# A nanobody against Sphingomonadales pyrimidine 5'-nucleotidase, side chain by side chain

The starting design is a 119-residue nanobody that lays CDR2, CDR3 and some adjoining framework across a mostly helical face of a pyrimidine 5'-nucleotidase from Sphingomonadales.

Target sequence: MNPALHQIDNWIFDLDNTLYPVSSGIHRQMDDRIRGFVARTLHLTNDEAHQVQKDYFKQYGTTLSGLMALHGTDPFEYLADVHDFPLGSIDPAPDLAAHLNALPGRKIIFTNADAPYAGRVLDRLGLTGIFEQIVDIHCLSYTPKPAQSAYDTLLAQTGVDPARSIFFEDMARNLLPAKTMGMRTVWIDSGWHESRWGHDGGDDDAFSHVDYRTDSLAGWLENAIETLKISAQ

Starting nanobody: EVQLVESGGGLVQAGGSLRLFCAASGFTVSNTTIAWLRQAPGKRREWVALILGSGTIVYAKSVKDRFTISRDNAKNTVSLQMNSLKPEDTAIYFCAKIEIVGGQLETSWGQGTQVTVSS

Numbering runs sequentially along each chain and follows no antibody scheme. The structures, and whether a mutation strengthens, weakens or preserves binding, are all computed rather than measured.

In CDR2, the binder's S54 and T56 hydrogen bond to target D55, while its L50, L52 and V58 supply nonpolar packing. In CDR3, I98, I100 and L105 rest on target L70, Y60 and A69, respectively. T33 of CDR1 hydrogen bonds to target Q59. From the framework, W47 leans on target H71, and K61 and K64 meet target H43. This design is the current lead until a candidate beats it.

## CDR2 and the helix carrying target D55

With V58→K, the binder's predicted hold on the target loosens. The CDR2 valine sits against target L42 and H71, and the lysine candidate cannot be placed with confidence. A long, charged side chain probably suits this largely nonpolar contact poorly.

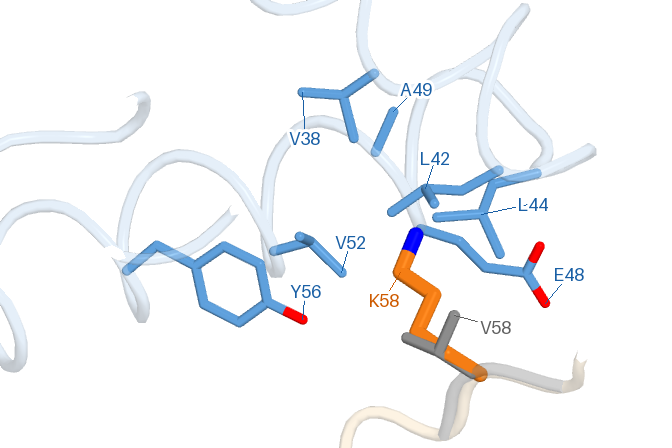
V58→K laid onto the earlier design's pose near target L42, V52 and Y56, with the old side chain gray, the new one orange and target residues blue. In every panel, a dashed line is a polar contact in that particular model; a bond that most other predictions lack is treated as absent in the text.

The T56→R candidate's modelled engagement with the target likely fades. In CDR2, threonine touches target Q51 and hydrogen bonds to target D55. Arginine might look like a natural partner for that aspartate, but no reliable pose emerges, suggesting that a short hydroxyl fits the spacing better.

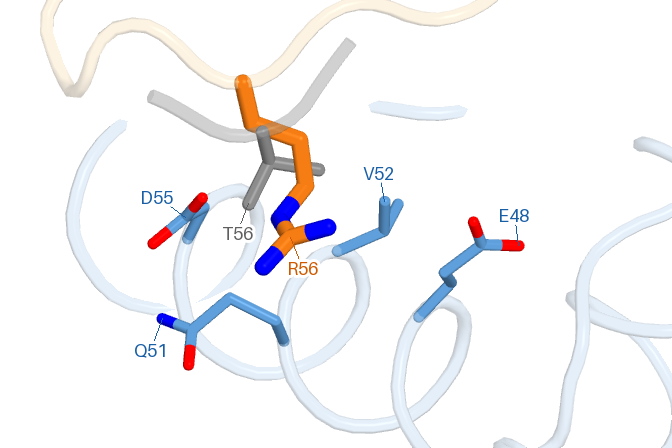
T56→R with target E48, Q51, V52 and D55.

What happens to predicted binding with S54→K and G103→I is that it goes down. The serine hydrogen bonds to target D55, while the CDR3 glycine only grazes target T143. Both replacements add bulk, and without a trustworthy structure or a separate test, neither can take the blame.

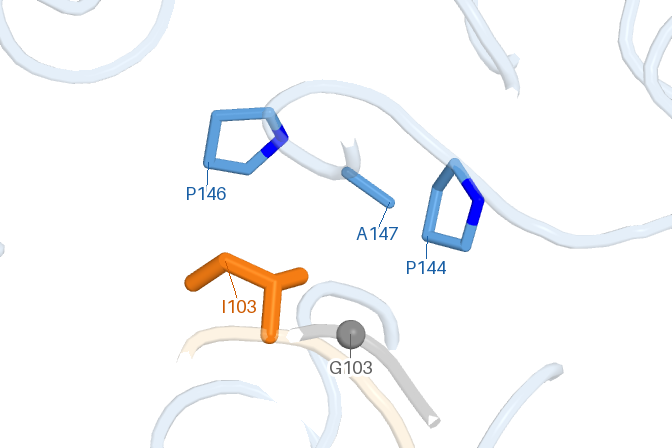
G103→I with target P144, P146 and A147.

With S54→G and I100→V, the binder's grip is expected to slacken. Glycine removes the hydroxyl that bonds to target D55, and valine shortens the CDR3 side chain on target Y60. The lost hydrogen bond is a plausible cause, though the mutations come together and the new contacts are uncertain.

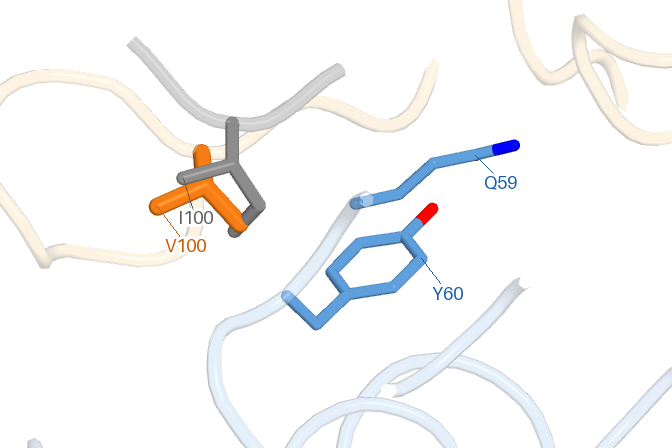
I100→V beside target Q59 and Y60.

For L52→A, computed engagement likely weakens. This CDR2 leucine lies across target D55 and Y56, and the alanine candidate finds no convincing placement. A lone methyl group presumably cannot cover the same stretch of helix.

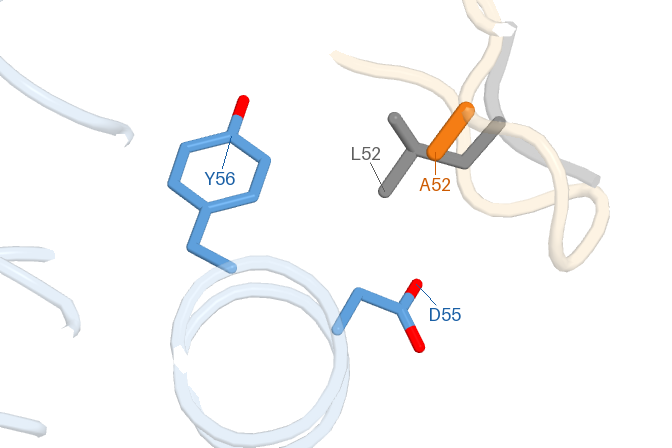
L52→A beside target D55 and Y56.

## Nonpolar packing around target L42, Y60 and L70

When L50→F is paired with I100→L, predicted binding drops. In the current lead, CDR2's L50 meets target L70 and CDR3's I100 meets target Y60. Both replacements remain hydrophobic, yet the pose becomes uncertain, so shape seems to matter at one or both positions.

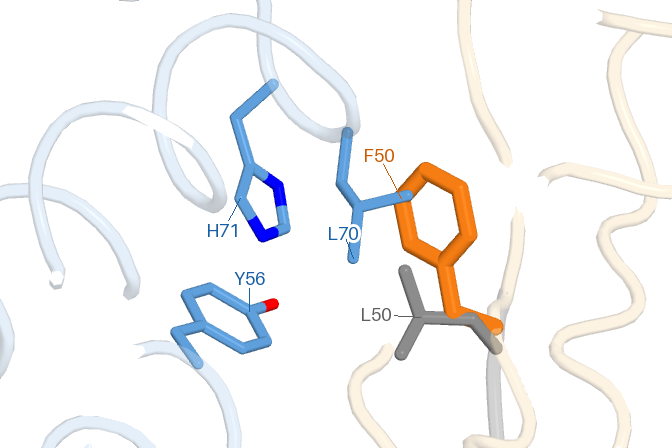
L50→F with target Y56, L70 and H71.

With V58→I and I100→V, the modelled hold is about unchanged. Isoleucine keeps the contacts with target L42 and H71 and also reaches target V52, while valine still rests on target Y60. Both preserve a beta-branched, nonpolar shape. That tolerance hints that S54→G was the trouble in the earlier pairing with I100→V. Neither mutation is carried forward.

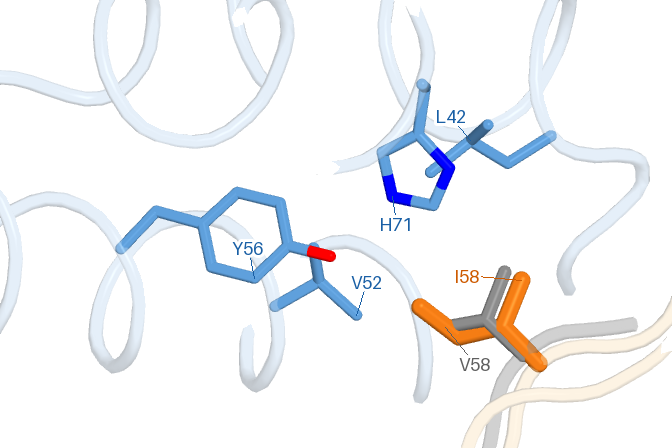
V58→I among target L42, V52, Y56 and H71.

The I98→V candidate's predicted engagement likely remains steady. The CDR3 isoleucine packs against target L70, and valine touches both that residue and target Y60. The extra methyl group appears dispensable, and gaining a neighbor brings no clear benefit. The current lead keeps I98.

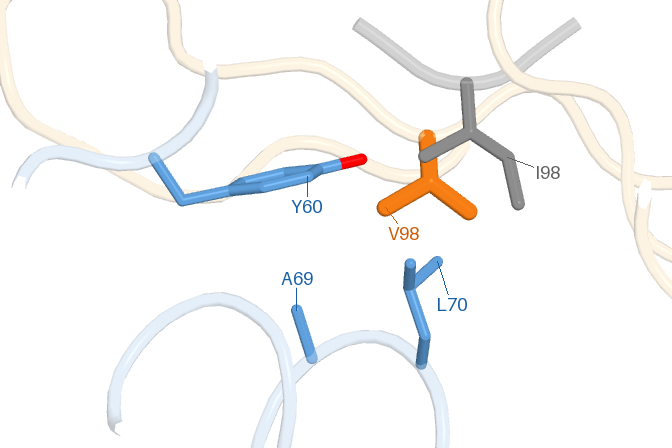
I98→V with target Y60, A69 and L70.

What L50→G does to computed binding is lower it. The side chain that rests on target L70 disappears, and no dependable pose remains. Glycine probably leaves a gap in the interface and may also loosen the start of CDR2.

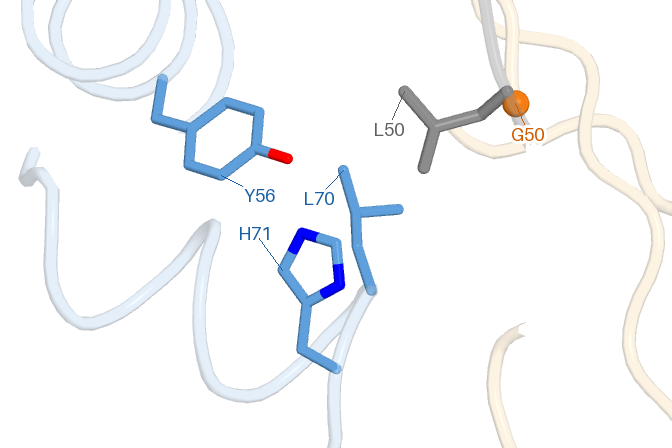
L50→G near target Y56, L70 and H71.

With L50→D, the predicted hold weakens. Aspartate branches much as leucine does, but it would bring a carboxylate up against target L70. Its contacts cannot be assigned, though the cost of stripping water from that charge is a reasonable explanation.

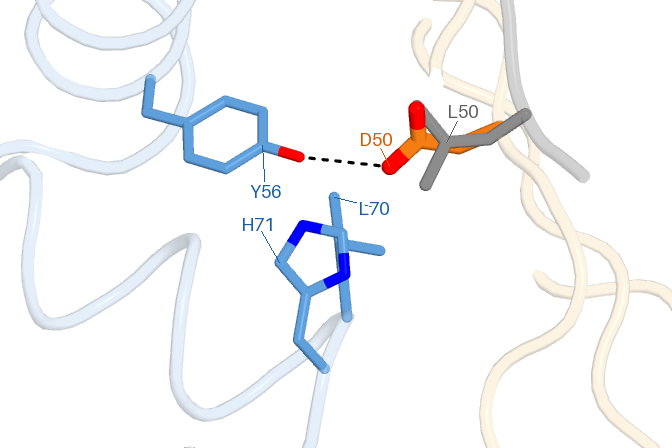
L50→D near target Y56, L70 and H71.

The candidate carrying L52→F and G103→S likely loses engagement in the model. An aromatic ring replaces the leucine on target D55 and Y56, and serine replaces the glycine skimming target T143. The ring may crowd the helix, or CDR3 may need glycine's flexibility. The pose is too uncertain to decide.

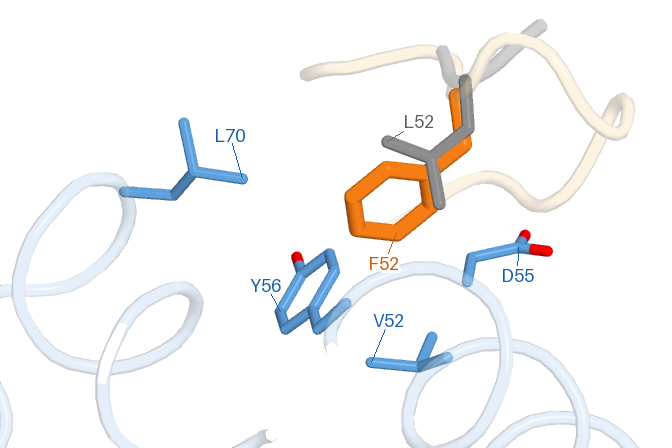
L52→F laid onto the earlier design's pose, with target V52, D55, Y56 and L70.

The expected effect of L50→Q is that binding goes down. Glutamine offers a polar amide where leucine meets target L70, and the candidate has no well-defined placement. Taken with glycine and aspartate, this suggests that the position needs nonpolar bulk, and that being uncharged is not enough.

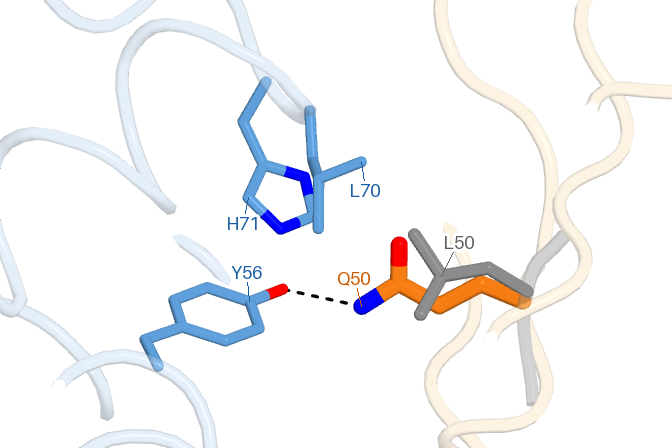
L50→Q near target Y56, L70 and H71.

With S54→Y and V58→L, the computed grip loosens. Tyrosine carries its hydroxyl much farther out than the serine that bonds to target D55. Leucine moves the branch point of the side chain facing target L42 and H71. Either could spoil the fit, and there is no credible pose to tell them apart.

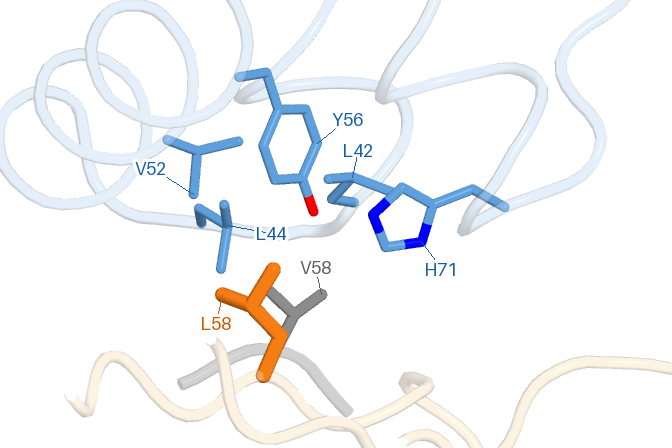
V58→L among target L42, L44, V52, Y56 and H71.

## CDR3 along target Y60, T143 and S149

The G103→P candidate's predicted engagement likely declines. Glycine hardly reaches target T143, so that contact explains little, and the proline candidate cannot be positioned reliably. Proline may forbid a backbone shape that CDR3 needs, which would be consistent with the poor showing of both pairs that also replace this glycine.

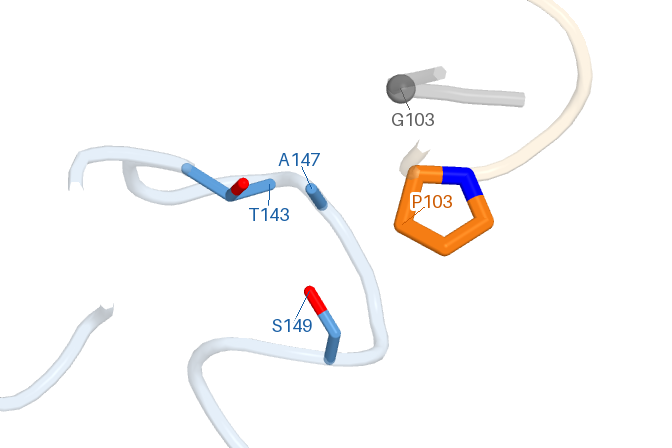
G103→P with target T143, A147 and S149.

What happens to predicted binding with L105→I is that it goes up. Leucine at this CDR3 position packs against target A69, whereas isoleucine reaches target Y60 as well. The two are the same size, so moving the branch closer to the backbone seems to improve the fit against the aromatic ring. This candidate becomes the current lead.

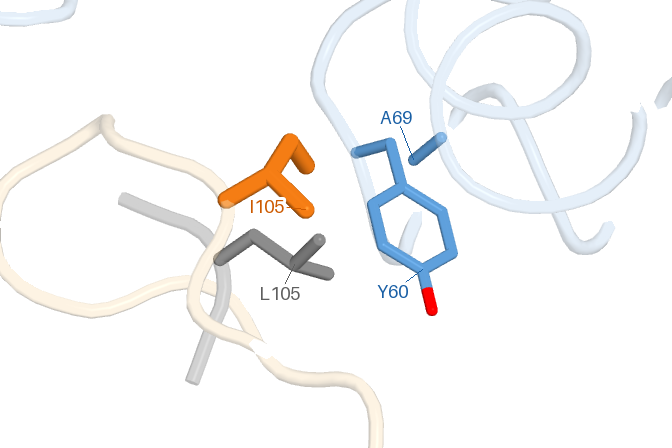
L105→I beside target Y60 and A69.

With N31→E and Q104→E added to that lead, the modelled hold tightens greatly. Position 31, in CDR1, makes no consistent target contact before or after. In CDR3, Q104 brushes target T143, and E104 lightly touches target S149 too. The backbone of the binder's I98 also gains a hydrogen bond to target Y60.

CDR3 may be seating better, or the added negative charge may help at longer range. These modest contact changes do not fully explain so large a gain, and neither mutation is tested alone. Both pass into the current lead.

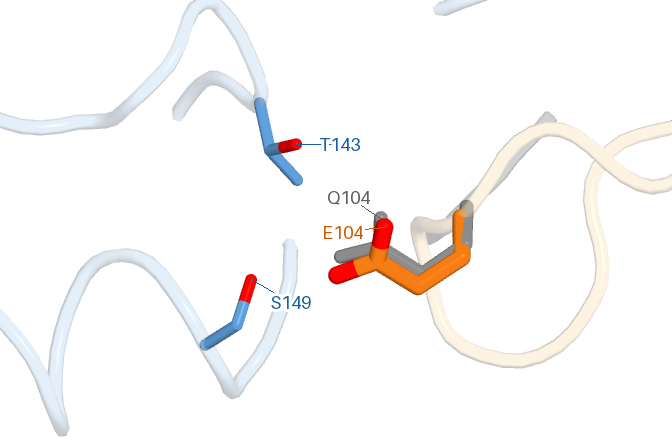
Q104→E with target T143 and S149.

On that background, the I100→A candidate's computed engagement likely intensifies. Isoleucine and alanine both rest on target Y60, so the contacts offer no direct explanation. Perhaps a methyl group is sufficient here and lets CDR3 settle more easily around the tyrosine. The mutation is kept.

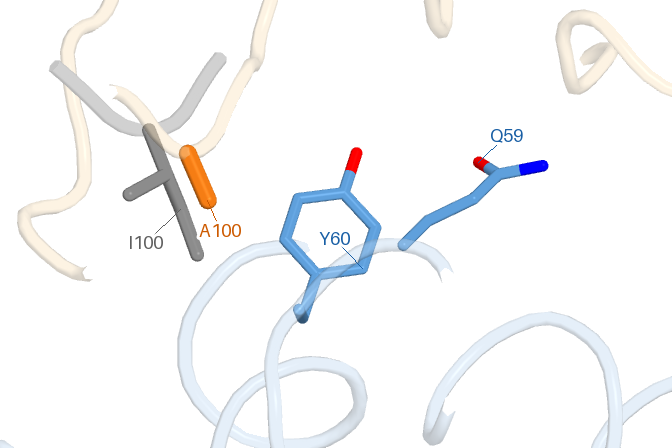
I100→A beside target Q59 and Y60.

## The interface as a whole

The best design of the series combines N31→E, I100→A, Q104→E and L105→I. Its predicted binding is far better than that of the start, and its interface is modelled with confidence.

Final nanobody: EVQLVESGGGLVQAGGSLRLFCAASGFTVSETTIAWLRQAPGKRREWVALILGSGTIVYAKSVKDRFTISRDNAKNTVSLQMNSLKPEDTAIYFCAKIEAVGGEIETSWGQGTQVTVSS

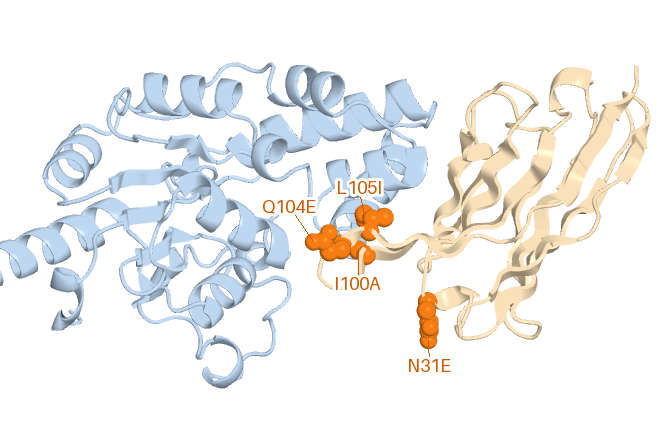
The whole final complex, with the target pale blue, the binder pale orange and side chains that differ from the start as orange spheres.

In CDR2, the predictions favor closely fitted aliphatic side chains: leucine at 50 against target L70, leucine at 52 across target D55, Y56 and Q59, and valine or perhaps isoleucine at 58 against target L42 and H71. Short hydroxyl side chains at binder positions 54 and 56 suit target D55. The binder's T33, W47, K61 and K64 also contribute contacts, but none is varied, so their preferences remain open.

In CDR3, the predictions favor a compact arrangement around target Y60, with alanine at 100, isoleucine at 105 and a backbone hydrogen bond from I98, where valine is tolerated in the starting design. They also favor keeping glycine at 103 and taking the glutamates at 31 and 104 as a pair. In the final model, E104 hydrogen bonds to target S149.

The clearest things to avoid, by these predictions, are lysine at 58, arginine at 56, proline at 103, a polar or absent side chain at 50, and trimming 52 to alanine. Aromatic residues at 50, 52 and 54 are suspect too, although they appear only in paired mutations.